User: The target is bacterial dTTP/UTP pyrophosphatase.

Target sequence: MNIKNLLMEYDVILASASPRRKELMQLICPSFRVIPADCGEAVPEALSARDVPGYLSYQKCECISQVYQKAVVIGCDTVVTTADGEILGKPKDEEDAKRMLRLLSGRVHTVDTGVSVSHNGHIETFTETTKVWFKELTDEEIDDYVATGEPMDKAGAYGIQGEGTLLVEKIEGDFFNVVGLPVSKLAAKLHEMLD

Starting minibinder sequence: MKHPIKTKSKKFIDSKGEPVDIEVKEENGEFEVTVRRPDREAKFLITENEDGSLSAEFENIKEYPEEVFMVVMRLVMEIQDEIEEEKKKQ

Folding the sequences together gives this model.
Amino acid sequence: MNIKNLLMEYDVILASASPRRKELMQLICPSFRVIPADCGEAVPEALSARDVPGYLSYQKCECISQVYQKAVVIGCDTVVTTADGEILGKPKDEEDAKRMLRLLSGRVHTVDTGVSVSHNGHIETFTETTKVWFKELTDEEIDDYVATGEPMDKAGAYGIQGEGTLLVEKIEGDFFNVVGLPVSKLAAKLHEMLD
Amino acid sequence: MKHPIKTKSKKFIDSKGEPVDIEVKEENGEFEVTVRRPDREAKFLITENEDGSLSAEFENIKEYPEEVFMVVMRLVMEIQDEIEEEKKKQ
Repeated sequence: MNIKNLLMEYDVILASASPRRKELMQLICPSFRVIPADCGEAVPEALSARDVPGYLSYQKCECISQVYQKAVVIGCDTVVTTADGEILGKPKDEEDAKRMLRLLSGRVHTVDTGVSVSHNGHIETFTETTKVWFKELTDEEIDDYVATGEPMDKAGAYGIQGEGTLLVEKIEGDFFNVVGLPVSKLAAKLHEMLD
Repeated sequence: MKHPIKTKSKKFIDSKGEPVDIEVKEENGEFEVTVRRPDREAKFLITENEDGSLSAEFENIKEYPEEVFMVVMRLVMEIQDEIEEEKKKQ
């Protein structure tokens, strides 16, 4: 059974308000509910950067699945980690966005997305990693990109599918992972759990 | 496990009014993507890993705007679904 027909049999909830994740989710599930997780979660200080997105995706998924116990719930979280190991979240303001873009300029960084899927009281989690190389950016290029407003709701202050396409020199890994949801691996996981 | 080579394609007019022809050819877990426009052609490879993830390495990302990537992924997923359904019949 193809993934779209399989998921038609379930009440599917995406626990994310991200417009990008909603668009990607439609590739595999045309009919689903969006119920953002509003669960404040402290990240343990001992947790490594690579484990953070899995941990947060699990918390978001668990939070919603406890209310909607018969649903298939999908939680998701994405982090950008610099070559030096710094986790970059969403920029606080335009100056923070410029700082982040300077950190990424001319270097490789990783984008890690944690995905958690709940069904029948069972949650499975995976993390997908993509390497992204930025070209060397001038101050004018950084200023121009930040002025679009595009960076402000994105980890690492950039989005690859819009104006941020011009910042990226090379990708190794899953492109949609950088957008926000690794849909092929998610589809494989859903087949494994539900089919 | 060997199966027949799978090919799917889609032709459309993009948001800038330019004709685009996308072809995806799958063989042994590798998807060769060809994006054809009237004056140029771009290719890249997508590899399906054992855990179901996809990996690709490509430069010239400007050649693959979002609307093109969405069509590519739809074709890849259609091929993946056909392969999975054929395995269940056997």

All structures and binding outcomes here come from computational predictions of the interface, not from measurements.

What does the binder mutation A56H do?

Expert: The modelled interaction stays about the same. Binder A56 sits on a strand and pairs backbone to backbone with target G173. Histidine keeps that pairing, adds hydrogen bonds to the backbone of target G173 and F175, and touches D174 and F175. Binder E57, however, loses its salt bridge to target K170, which may cancel the gains. The starting design remains the parent sequence.

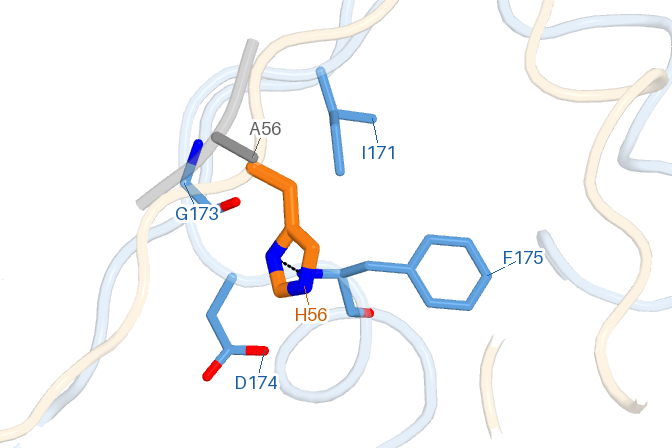
A56H near target G173, D174 and F175, with the old side chain gray, the new one orange and target residues blue. Dashes in these pictures mark polar contacts in a single prediction; some don't hold up in repeat predictions, and the text doesn't count them.

User: What about E66L, on the binder's helix?

Expert: This candidate is expected to be a much stronger binder. Glutamate hydrogen-bonds to target Q161 but lies near target E23, another negative charge. Leucine gives up the hydrogen bond, still touches Q161 and reaches target F176. Replacing repulsion with nonpolar contact probably explains the gain, which comes despite lost contacts with target M1 and D195. E66L joins the parent sequence.

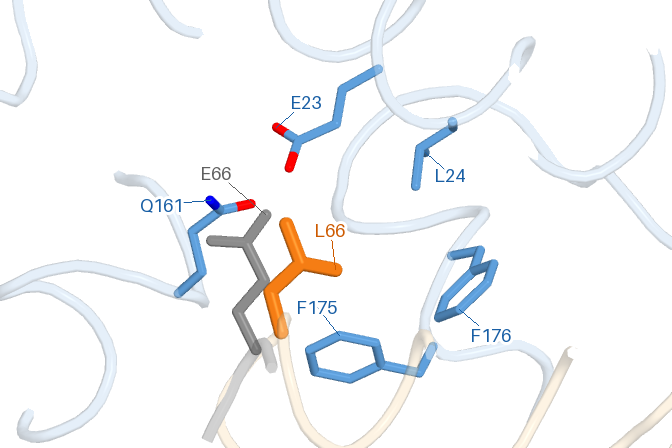
E66L with target E23, Q161 and F176.

User: How does S53H/F69W compare with that parent sequence?

Expert: The modelled interaction gets much weaker. On the binder's strand, H53 still touches target K185, and on its helix, W69 still meets target F175 and F176. Binder D51, though, loses its salt bridge to K185. Either larger side chain could be crowding the interface, but this candidate cannot separate them. Neither is kept.

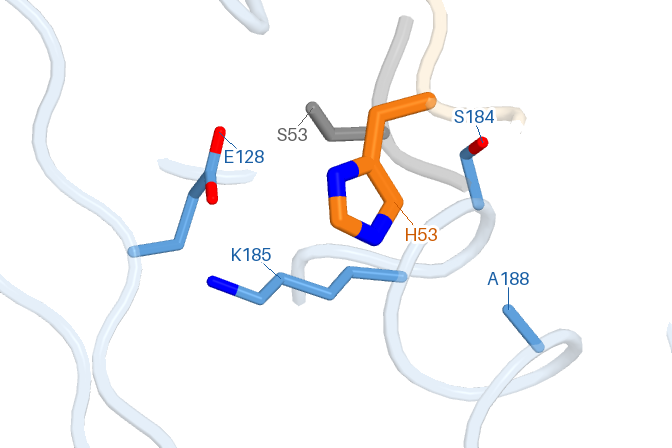
S53H with target S184, K185 and A188.

User: And S53T alone?

Expert: A much weaker binder is expected. Serine rests against target K185, whereas the threonine candidate cannot be placed reliably on the target, so no new contacts explain the loss. There may be little room for an extra methyl group. S53 stays.

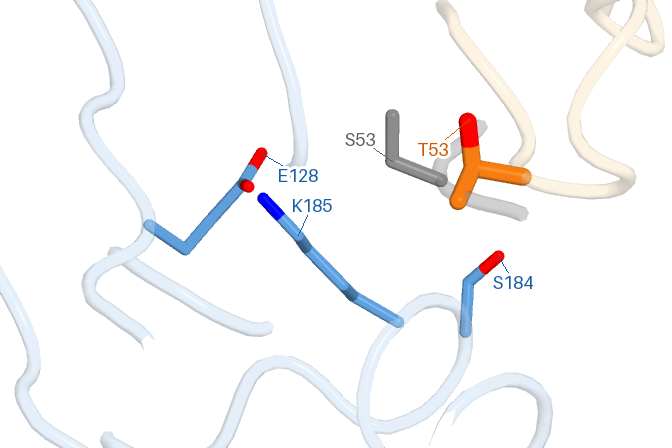
S53T with target E128, S184 and K185.

User: What happens with L54F, next along the strand?

Expert: The modelled interaction weakens sharply. Like leucine, phenylalanine lies against target S184, and it adds a backbone hydrogen bond there. Elsewhere, binder R74 comes near the like-charged target K4, and binder D81 loses touch with target N2. The ring may shift how the binder sits, so that a local gain carries a distant cost. L54 is retained.

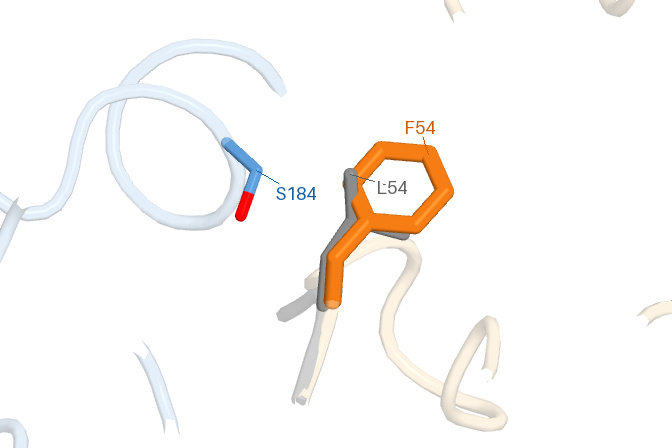
L54F beside target S184.

User: How does E57Q/F58Q fare?

Expert: It is expected to be a weaker binder. At binder position 57, glutamine touches target E172 but loses the salt bridge to K170. At 58, the backbone pairing with target I171 survives, but contact with target F175 disappears. Losing either the charge pair or the nonpolar contact could be responsible. The parent sequence is unchanged.

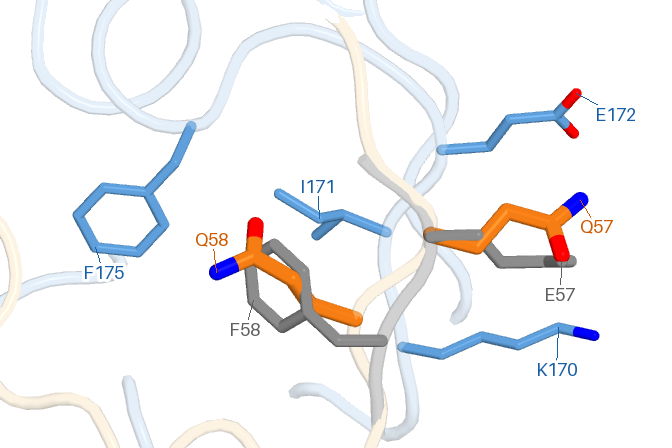
E57Q/F58Q with target K170, I171, E172 and F175.

User: What does I61R do in the loop after that strand?

Expert: It makes the modelled interaction much weaker. Isoleucine nestles among target I160, T165, V168 and I171, a mostly nonpolar patch. The arginine candidate has no dependable bound structure, but a long, charged side chain plausibly fits such a patch poorly. I61 stays.

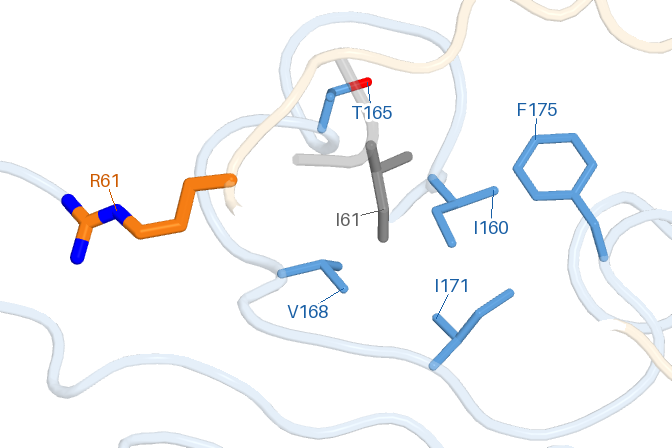
I61R laid onto the parent sequence's pose, with target I160, T165, V168 and I171.

User: What about G52Q/L54H?

Expert: This candidate is predicted to bind more weakly. Binder G52 makes a backbone hydrogen bond to target S184, which glutamine trades for contact with target A188. Binder H54 still touches S184 and hydrogen-bonds to it. Meanwhile, binder M73 loses target L27, and binder R74 approaches target K4, as with L54F. A shifted helix may be the cost, though neither mutation can be singled out. Both are dropped.

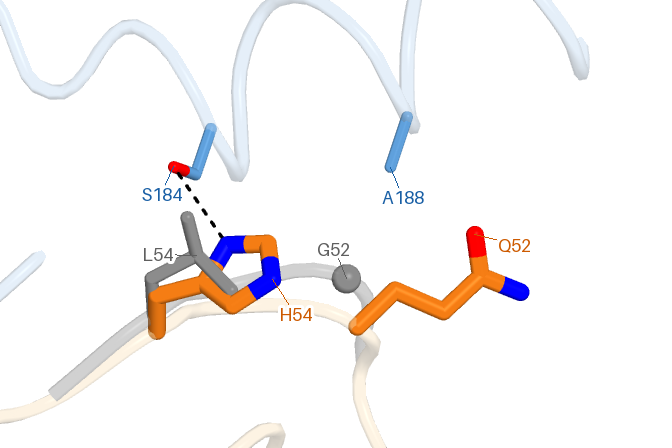
G52Q/L54H with target S184 and A188.

User: And L66P?

Expert: The modelled interaction gets far weaker. Proline keeps leucine's contact with target Q161 but not with F176, and binder M73 loses target L27. Proline also lacks the backbone NH used in helical hydrogen bonds, so altered helix geometry may add to the lost packing. L66 remains.

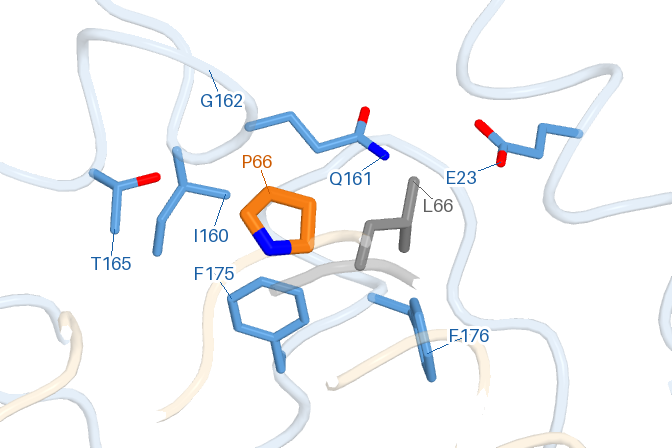
L66P with target Q161, F175 and F176.

User: What is the outcome for S53E/L66Y?

Expert: It is expected to be a far weaker binder. In the parent sequence, S53 touches target K185, and L66 touches target Q161 and F176. The candidate's placement is too uncertain to say what replaces those contacts. S53T suggests that position 53 is sensitive, but the bulkier tyrosine could also contribute. Neither mutation is carried forward.

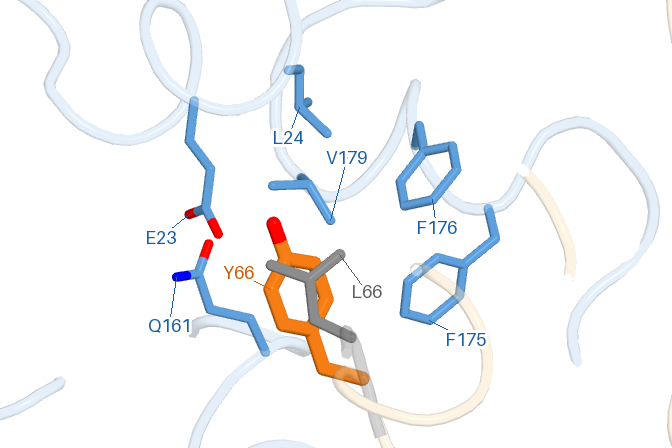
L66Y with target E23, Q161, F176 and V179.

User: How about S55L, on the strand?

Expert: Predicted binding is much weaker. Serine sits against target G173, while leucine meets target E172 instead. Binder I61 also loses target I160, and binder M73 loses target L27. A bulky side chain here may keep the strand from settling closely, loosening contacts farther away. S55 stays.

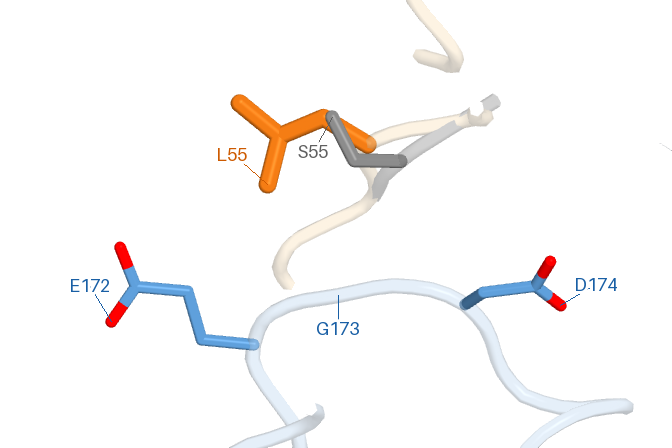
S55L with target E172, G173 and D174.

User: What does A56E do?

Expert: The modelled interaction gets much stronger. Glutamate preserves alanine's backbone pairing with target G173, touches target F175 and hydrogen-bonds to its backbone, despite the nearby negative charge of target D174. Binder S53 and L54 also gain interactions with target S184. Histidine reaches the F175 backbone too, without benefit, so that bond alone is not the explanation. A carboxylate may be the better acceptor, and here binder E57 keeps its salt bridge. A56E joins E66L in the parent sequence.

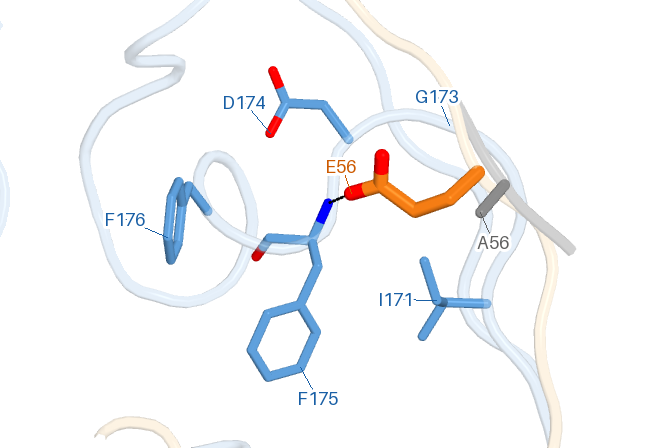
A56E with target G173, D174 and F175.

User: And E57I, right beside it?

Expert: A weaker binder is expected. Isoleucine touches target K170 and E172, as glutamate does, but cannot form the salt bridge to K170. Binder D51 also loses its salt bridge to target K185. The attraction to K170 seems to be worth more than relief from repulsion by E172, which also fits E57Q/F58Q. E57 is kept.

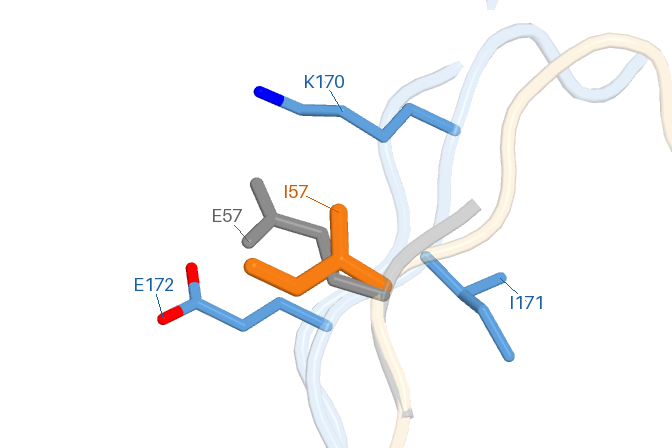
E57I with target K170, I171 and E172.

User: What happens with M77I, on the helix?

Expert: The modelled interaction gets weaker. Methionine only grazes target I3, L27 and I28, and isoleucine brushes L27 alone. The salt bridge from binder D51 to target K185 goes too, as does contact between binder S53 and target S184. Methionine's longer, flexible side chain may suit this spot, although such light contacts explain little. M77 stays.

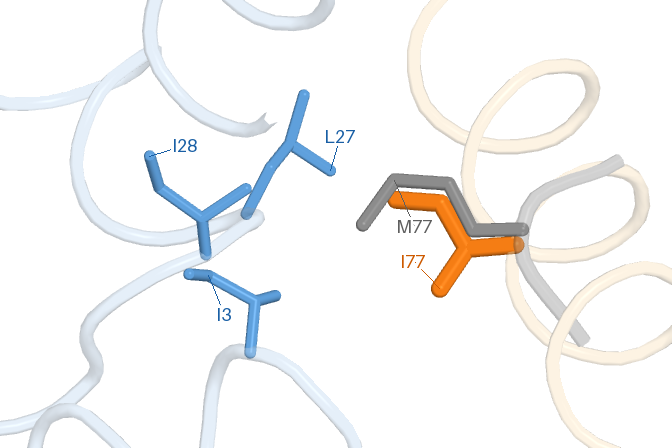
M77I with target I3, L27 and I28.

User: How does S55N/E56S compare?

Expert: It is expected to be a weaker binder than the parent sequence. Binder S55 scarcely reaches target G173, whereas both new side chains hydrogen-bond to its backbone. However, S56 lacks glutamate's hydrogen bond and packing with target F175, and binder S53 and L54 lose their added interactions with target S184. Undoing the gains of A56E is a plausible cause, but asparagine may share the blame. Neither mutation is adopted.

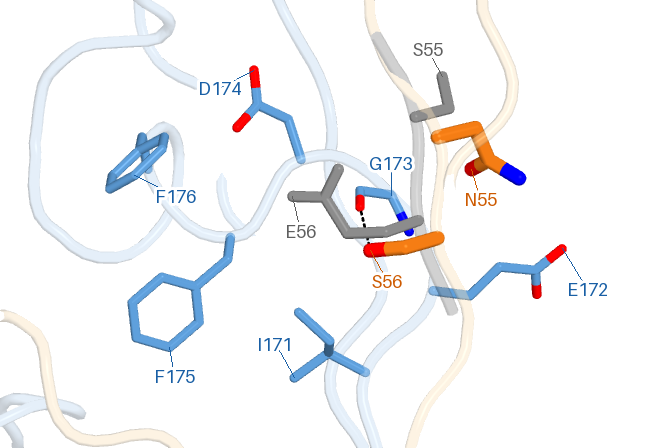
S55N/E56S with target G173, D174 and F175.

User: What about F58I/F69M?

Expert: The modelled interaction gets stronger. On the binder's strand, I58 keeps the backbone pairing with target I171 and the contacts with I171 and F175. On its helix, M69 meets target F175 and F176, as phenylalanine does. Some neighbouring contacts are lost, including binder M70 with target F176, so the contacts do not explain the gain. Smaller nonpolar side chains may fit more comfortably around the target's rings. Both mutations enter the parent sequence, with no way to divide the credit.

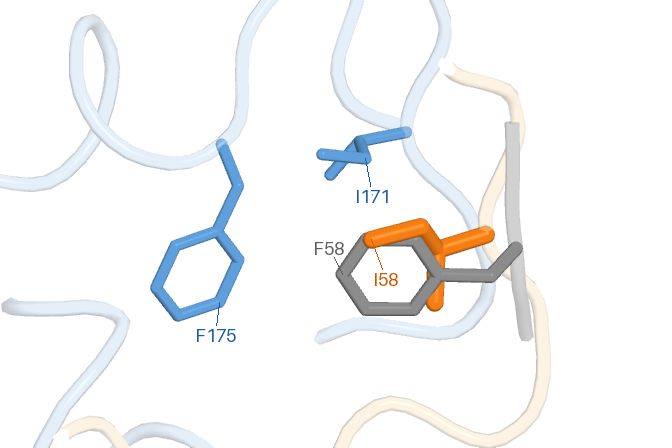
F58I with target I171 and F175.

User: And E59F?

Expert: Predicted binding is essentially unchanged. Either side chain at this strand position lies against target K170, and glutamate has no salt bridge to lose, which may explain the tolerance. Binder D81 loses a hydrogen bond to target N2 at no evident cost. The parent sequence keeps E59.

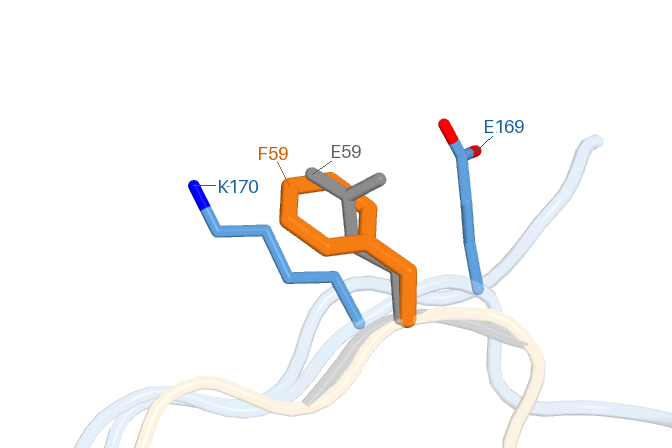
E59F with target E169 and K170.

User: Which candidate is best overall, and what does this target want from a binder?

Expert: The best is A56E/F58I/E66L/F69M, which has a confidently predicted interface and is expected to be a much stronger binder than the starting design.

Its sequence: MKHPIKTKSKKFIDSKGEPVDIEVKEENGEFEVTVRRPDREAKFLITENEDGSLSEEIENIKEYPLEVMMVVMRLVMEIQDEIEEEKKKQ

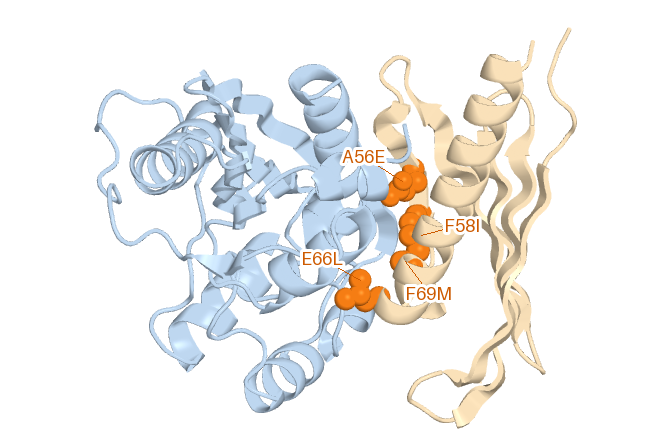
The whole final complex, with the target pale blue, the binder pale orange and side chains that differ from the start as orange spheres.

The predictions favor a binder strand whose positions 56 and 58 pair with the backbone of target G173 and I171. Along it, they favor glutamate at 56 to reach the backbone of target F175, and glutamate at 57 for a salt bridge with target K170. Binder position 59 accepts either glutamate or phenylalanine.

They also favor medium-sized nonpolar side chains around target F175 and F176: leucine at binder position 66, and isoleucine at 58 together with methionine at 69. Binder I61 covers the adjacent nonpolar patch, while binder M70 and M73 lie against target L27, and methionine is preferred to isoleucine at 77.

On the binder, the predictions argue against a negative charge or proline at 66, arginine at 61, and loss of the glutamate at 57. Where the strand passes target S184, K185 and G173, they favor keeping serine at 53 and 55 and leucine at 54, and avoiding added bulk.